Q: How does a nanobody get a grip on a surface where bulky tryptophans sit among charged side chains? It has to cover the rings without leaving polar groups stranded away from water. The target is a putative endonuclease containing a URI domain, from Alphaproteobacteria.

Target sequence: MEREKQGGWVYIMADRYRGTIYVGSTADLAFRMTQHRKGQGSKFCAEYGLTRLVWMELLPTMQEAMDQEKCVKRWRREWKFALIEKGNPNWCDLFDNILN

Starting nanobody: QVQLVESGGGLVQAGGSLRLSCAASGFINDIFLMGWYRQAPGKQRELVAAIDTDGDTQYADFVEGRFTISRGNAKNTVYLQMNSLSVEDTAVYYCATHAFITPRRLRIYWGQGTQVTVSS

Predicted structure:
Amino acid sequence: MEREKQGGWVYIMADRYRGTIYVGSTADLAFRMTQHRKGQGSKFCAEYGLTRLVWMELLPTMQEAMDQEKCVKRWRREWKFALIEKGNPNWCDLFDNILN
Amino acid sequence: QVQLVESGGGLVQAGGSLRLSCAASGFINDIFLMGWYRQAPGKQRELVAAIDTDGDTQYADFVEGRFTISRGNAKNTVYLQMNSLSVEDTAVYYCATHAFITPRRLRIYWGQGTQVTVSS
């Protein structure tokens, strides 16, 4: 039985602990992260070396993910840090979590 | 399930004031942020103001000091005092609460929206 993918991801990339961050959204996180690691994800991430995935969340629809991205992208920097650090206090790269 | 309920919208003349209120129908655990968003016809929903549990706030640039977000005595309650309203403020205003379900998952609770209409 085939199942259509539903939902969307919102995620945060970083270069290092409390460094430069990028907020994005995608329907396919694994594919998007592969693009980022090839330098093809965004010009900003490629230019500043943002290769760590430090936060992600799956939402029920892609529209909700895009809405959450727009919210989070505009938040104060310290709110973004608190969001990341609630579940990932050391800003570990979460890329291997999405492969499993 | 818990729902947010907005009130205080309506029709007002330019230069006037309105006070929006938002309360949860039940308990929300581990609140991170509460805020107000708005959506005008044909536009995307945009942040108006947000407040965290320490009372620190953020306002959109278009607010220009005219609006004030505050928390009520009941911790699931948030208000938006809107002064010096103009026609450009006409929109549906939505209350939102961001709360952690787990350390890795943030849920957004949305209200149904309240219409604010500013006439010239």

A: All the structures and binding changes here are a computational model's predictions, not observations. Numbering is sequential along each chain and follows no antibody scheme. At the start, the binder's CDR1 and CDR2 loops gather around target W75 and W79, while CDR3 reaches target E57, L83, K86 and G87. Each step mutates the current lead, the best binder so far.

Q: How should L106I rank against the starting design?

A: Level with it, by prediction. Either residue at this CDR3 position rests against target L83 and hydrogen-bonds through its backbone to target E57. Moving the side chain's branch point seems to disturb neither contact.

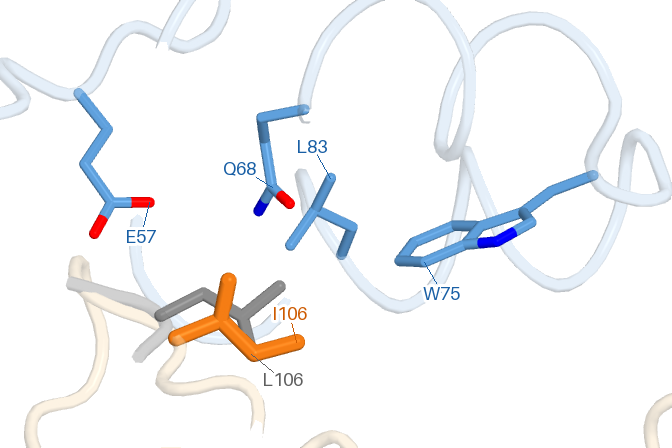
L106I near target E57, Q68, W75 and L83, with the old side chain gray, the new one orange and target residues blue. In every panel, a dashed line is a polar contact in that particular model; the description keeps to bonds found in a majority of the models.

Q: Would F100Q compromise the binder's hold?

A: Unlikely; the predicted hold stays about the same. In CDR3, glutamine keeps the ring's contacts with target L83 and K86 and adds hydrogen bonds to both. Elsewhere, bonds to target K70 and G87 disappear while one to W55 forms, so gains and losses may cancel. The starting design stays.

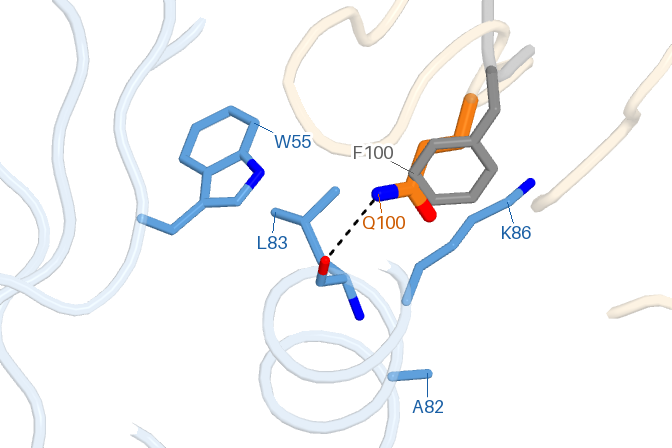
F100Q beside target W55, A82, L83 and K86.

Q: Is binding preserved, improved or reduced following P103D+L106F?

A: Improved, in the model, and this becomes the current lead. D103 gives up proline's contacts with target K86 and G87. F106 loses the backbone bond but spreads across target W55, E57, Q68, W75 and L83, while binder R107 gains a salt bridge to target E57. The broader coverage may help, though this step cannot separate the two mutations.

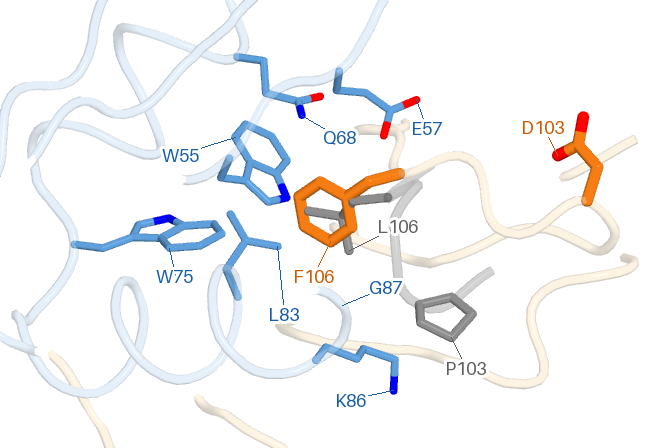
P103D+L106F with target W55, E57, W75, L83, K86 and G87.

Q: Is L33Y+Q58W+F100W+F106Y an upgrade?

A: No, it is a large predicted downgrade, with no reliable bound arrangement. In the current lead, L33 touches target W75 and W79, and Q58 hydrogen-bonds to the backbone of target R74 and R76. All four side chains grow, so crowding is plausible, but no single culprit emerges.

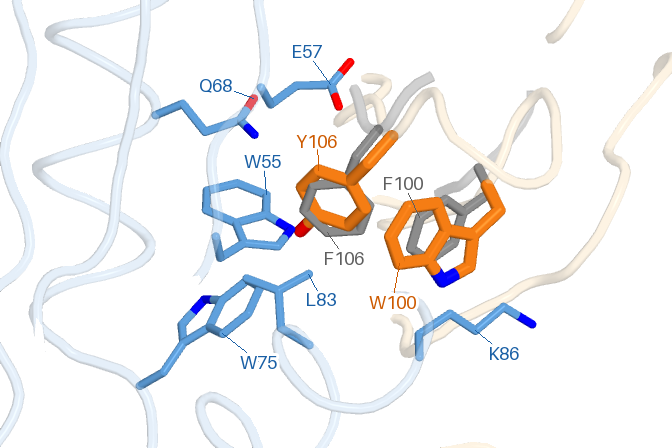
F100W and F106Y among target W55, E57, W75, L83 and K86.

Q: After R104P, does the binder bind more or less avidly?

A: Less avidly, the prediction suggests. R104 only grazes target K86 and proline makes no lasting contact, so the contacts explain little. Proline restricts the backbone and removes its amide hydrogen, which might disfavor the shape CDR3 needs.

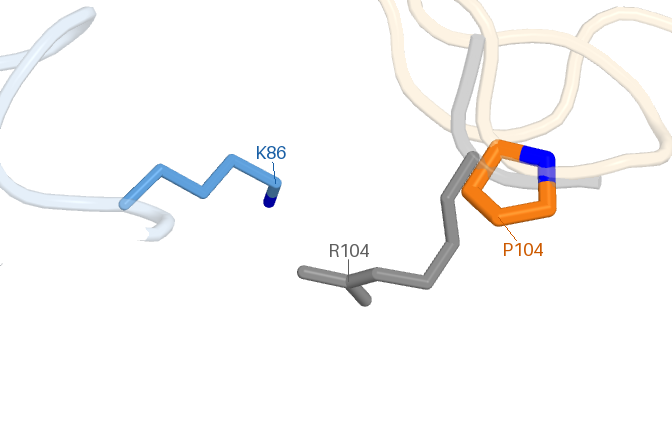
R104P near target K86.

Q: Where does L33F+D52F+H98S+F106R rank against the current lead?

A: Far below it in predicted binding, and the model cannot place it with confidence. The mutations remove the D52 group that hydrogen-bonds to target W79, enlarge L33, shrink H98 beside target W75 and put a charge where F106 meets tryptophans. Any of these could hurt.

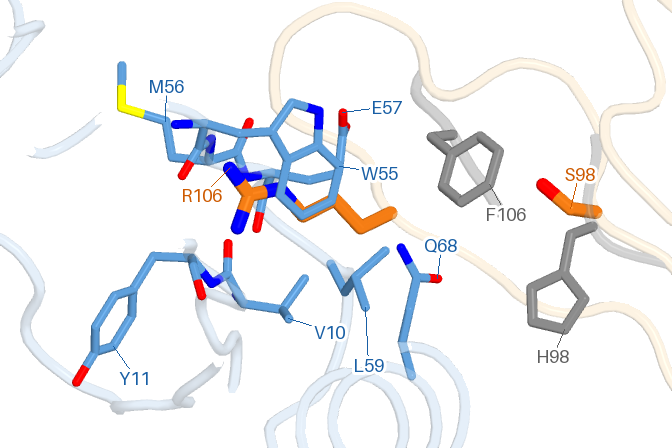
F106R and H98S laid onto the earlier design's pose, near target W55, M56, E57, L59 and Q68.

Q: Would H98F weaken the hold on the target?

A: Unlikely; the hold is expected to tighten, and F98 joins the current lead. Both rings at this CDR3 position touch target C71 and W75. Since the partners are the same, the gain probably comes from chemistry: phenylalanine suits a sulfur and an indole ring, and has no polar nitrogens to strip of water.

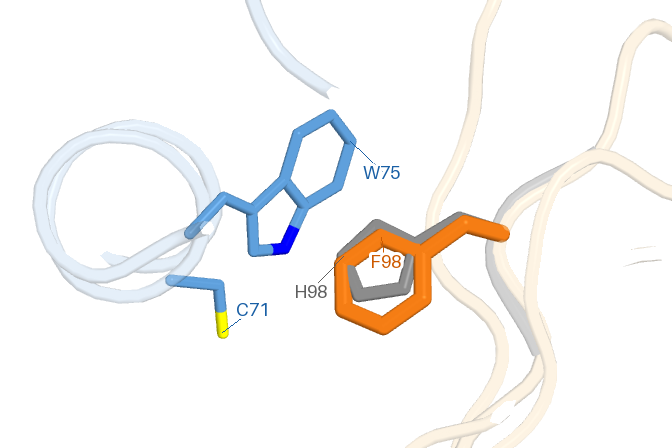
H98F against target C71 and W75.

Q: Does D56N preserve, improve or reduce binding?

A: Predicted binding is preserved, and the mutation is not kept. This CDR2 residue only brushes target R76 and W79 in either form, so its charge seems to matter little.

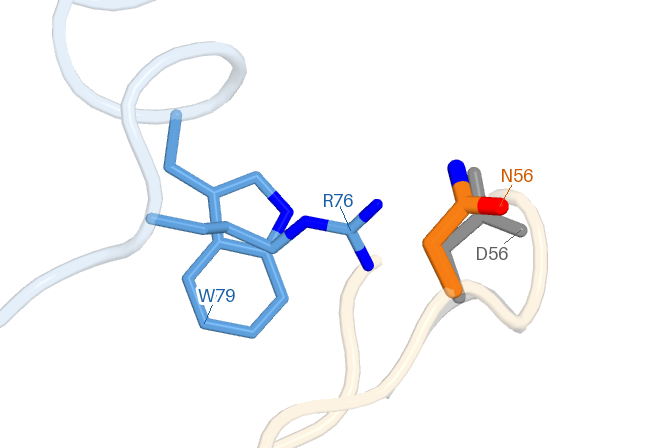
D56N near target R76 and W79.

Q: Does L33E+I51V+F98Y+F100Y count as an upgrade?

A: No, it is a steep computed downgrade, without a trustworthy pose. L33E brings a charge to a position against target W75 and W79, and F98Y adds a hydroxyl near target C71 and W75. Burying either could be costly, although the other two mutations cannot be cleared.

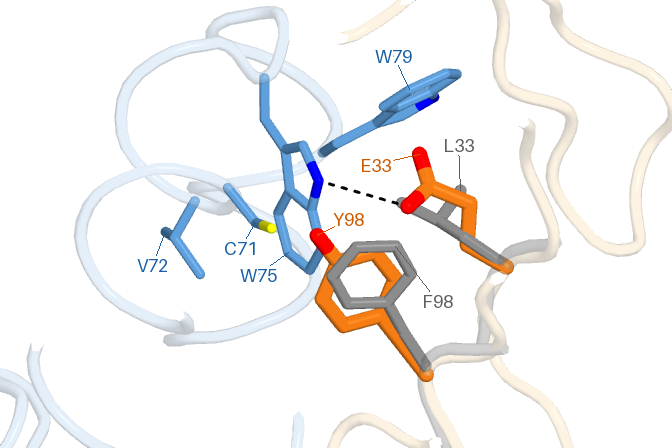
L33E and F98Y with target C71, V72, W75 and W79.

Q: With L33I alone, is binding more or less avid?

A: Apparently neither; modelled binding looks unchanged, and L33 stays. Isoleucine lies against the same target W75 and W79, so this CDR1 position seems to accept another nonpolar side chain of equal size.

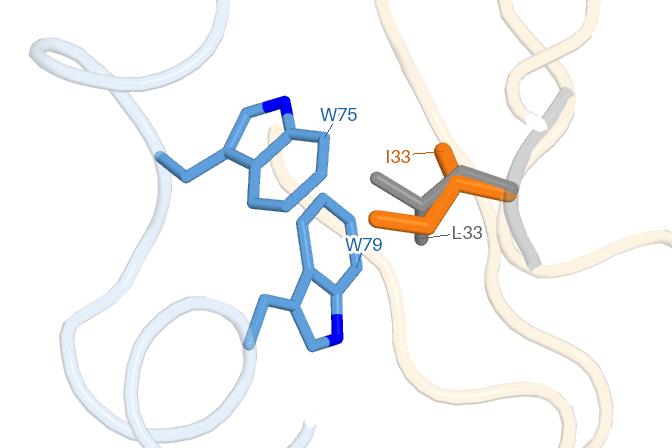
L33I against target W75 and W79.

Q: How should F32L+D56S+F98H+F106L be ranked?

A: Far below the current lead, by prediction. In CDR1, F32 spans target W75, W79, A82 and L83, whereas leucine reaches only W75. H98 loses target C71, L106 keeps only target L83, and binder R107 loses its salt bridge. Despite a few new CDR3 contacts, thinner packing in several places probably adds up.

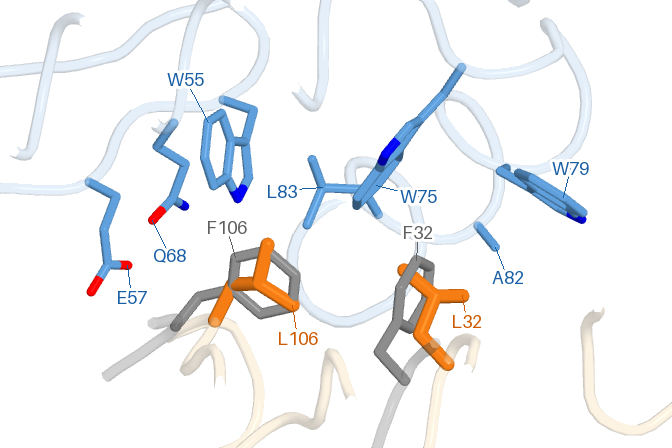
F32L and F106L with target W55, E57, W75, W79, A82 and L83.

Q: Would D56S+F98H+F100L+F106V compromise the hold?

A: Yes, the model expects it to suffer badly. L100 still meets target K86 and S56 remains peripheral. However, H98 again loses target C71, and V106 retains only target L83, with no bond to target E57. Undoing the favorable H98F probably contributes, though its share is unknown.

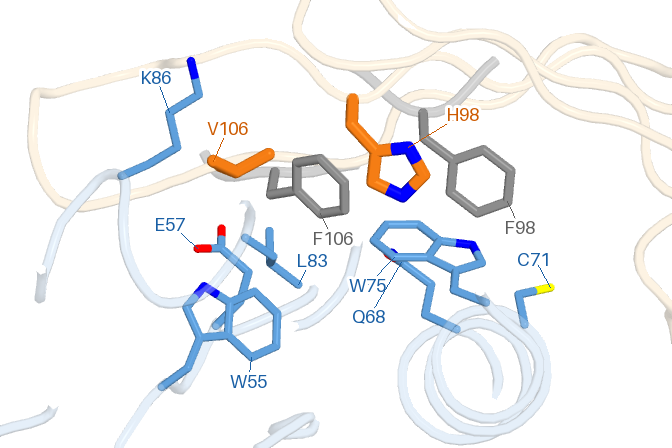
F98H and F106V with target W55, E57, C71, W75 and L83.

Q: Following F32W+R107Y, is binding preserved, improved or reduced?

A: Greatly reduced, in the prediction. W32 touches the same target residues as F32. Y107, however, loses arginine's salt bridge to target E57 and its contact with target L59, and binder F106 lets go of E57 too. Either that disruption or a poor fit of the larger ring at 32 could be responsible.

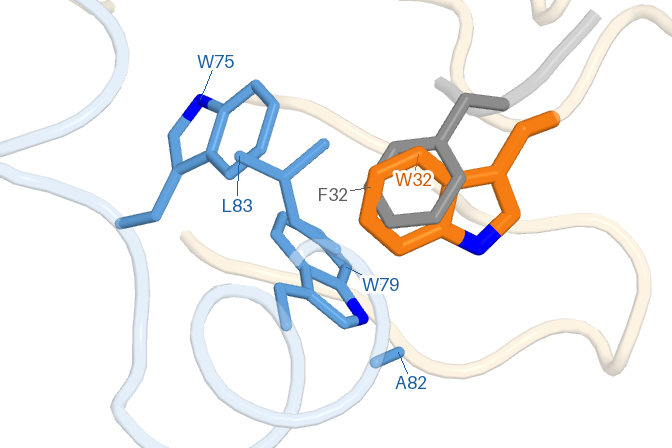
F32W beside target W75, W79, A82 and L83.

Q: Is F32L+D56W+R107M+I108R an upgrade over the current lead?

A: No, it is a severe predicted downgrade, and the binder finds no convincing placement. It gives up the F32 ring and the R107 charge, adds bulk at 56, and puts a charge where I108 meets target Q68 and C71. Without dependable new contacts, the cause stays open.

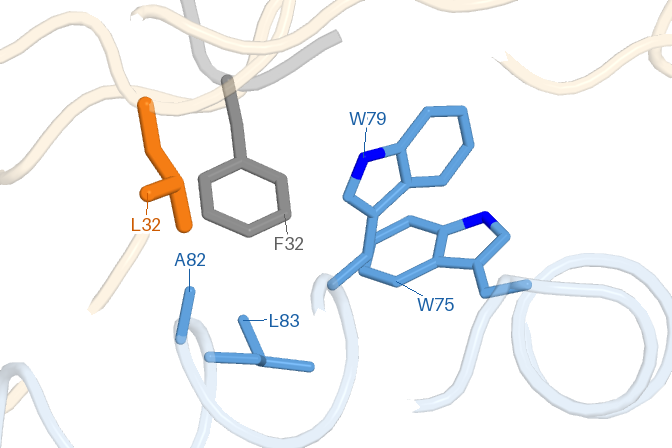
F32L beside target W75, W79, A82 and L83.

Q: After I108R by itself, does it bind more or less avidly?

A: Neither, it seems; computed binding is about the same, and I108 stays. Arginine trades packing against target Q68 and C71 for glancing contacts with those two and the acidic E64 and D67, which may make its charge tolerable. This mutation alone does not account for the previous loss.

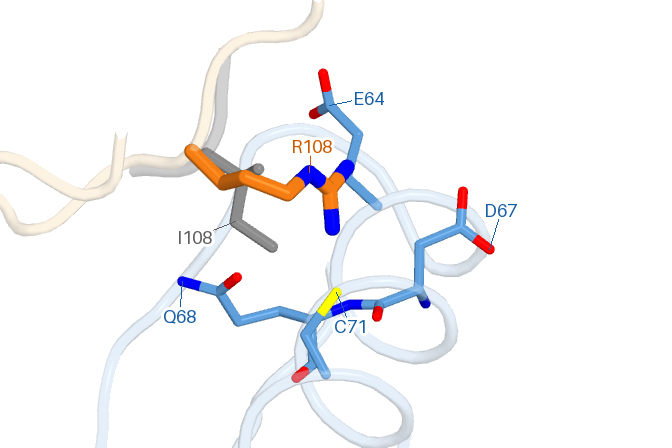
I108R near target E64, D67, Q68 and C71.

Q: Where should L33W+F98S rank?

A: Far below the current lead in the model, with no settled pose. Both original residues touch target W75. Tryptophan may overfill the space at 33 while serine leaves a hollow at 98, but the two effects are not separated.

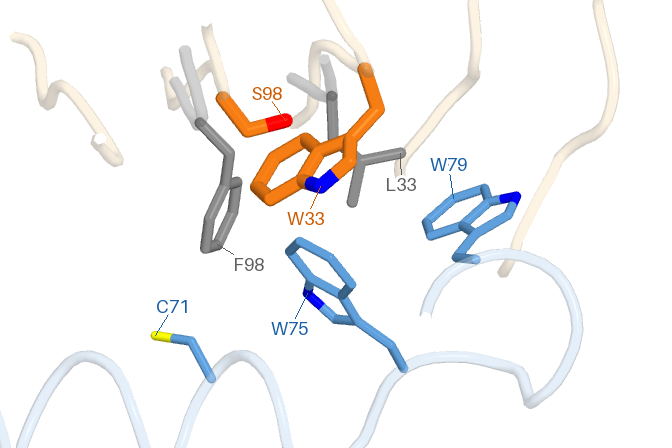
L33W+F98S around target C71, W75 and W79.

Q: Would F106L alone loosen the hold?

A: Unlikely; the predicted hold is much the same, and the current lead stands. Leucine loses target W55 but still reaches Q68, W75 and L83, and keeps the backbone bond to target E57 that F106 makes in this lead. The ring appears dispensable here, so the earlier loss involving F106L probably depends on the accompanying mutations.

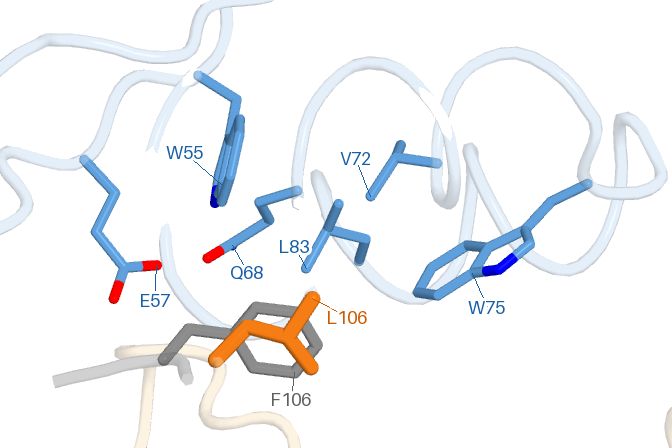
F106L among target W55, E57, Q68, W75 and L83.

Q: What happens to binding after D52S+F98I?

A: It is predicted to fall sharply. In CDR2, S52 still touches target W79 but loses aspartate's hydrogen bond to it. I98 keeps target W75 and loses C71, and binder R107's salt bridge also goes. Being nonpolar may not be enough at 98, though the missing bond at 52 could matter as much.

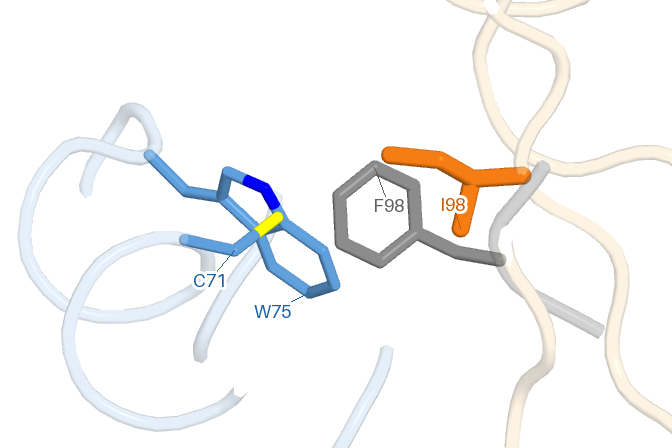
F98I against target C71 and W75.

Q: Is D56N+D103P+R104M+F106L an upgrade?

A: Yes, it is a predicted upgrade and becomes the current lead. D103 and R104 have no steady contacts beforehand. Now P103 regains target K86 and a backbone hydrogen bond with target G87, while M104 lies against target W55 and G87. N56 stays peripheral and L106 keeps its bond to target E57, although R107 loses its salt bridge. D56N and F106L are each neutral alone, which points to 103, 104 or both. Methionine's flexible, nonpolar chain plausibly suits the tryptophan.

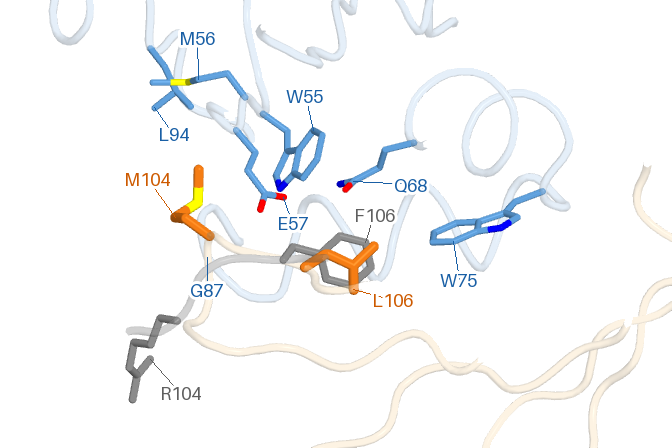
R104M and F106L with target W55, E57, Q68, W75 and G87.

Q: Which design comes out best overall?

A: That last one, whose predicted binding is far better than the starting design's. With 103 and 106 back to their original residues, its net mutations are D56N+H98F+R104M.

Final nanobody: QVQLVESGGGLVQAGGSLRLSCAASGFINDIFLMGWYRQAPGKQRELVAAIDTDGNTQYADFVEGRFTISRGNAKNTVYLQMNSLSVEDTAVYYCATFAFITPMRLRIYWGQGTQVTVSS

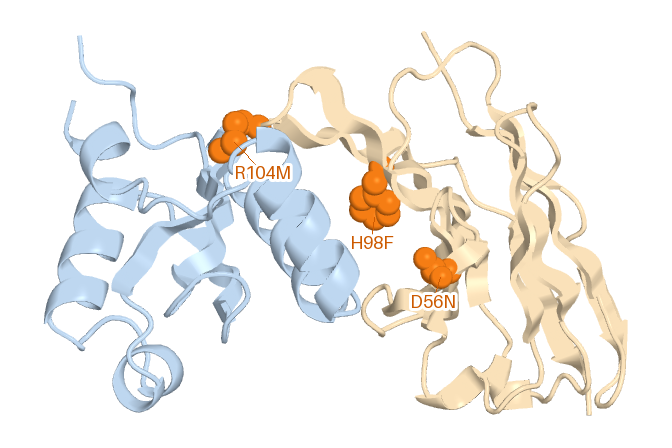
The whole final complex, with the target pale blue, the binder pale orange and side chains that differ from the start as orange spheres.

Q: So what does this target want from a binder?

A: The predictions favor a closely fitted nonpolar cover over target C71, W75 and W79. Phenylalanine at binder 98 has the clearest support, as it helps on its own. Beside it go leucine or isoleucine at 33 and phenylalanine at 32. Polar contacts surround this patch: binder D52 bonds to target W79, Q58 to the backbone of target R74 and R76, and D30 pairs with target K86. F32, D52 and Q58 change only in combinations and D30 never changes, so their individual worth is less certain.

Further along CDR3, the favored design has proline at 103 and methionine at 104, near target G87 and W55. Leucine, isoleucine or phenylalanine can serve at 106, touching target L83 with the backbone bonded to target E57. There is room for asparagine at 56, glutamine at 100 or arginine at 108.

The predictions disfavor proline at 104, along with combinations that crowd the tryptophan patch, shrink its cover, bring charge into it or strip away its hydrogen bonds.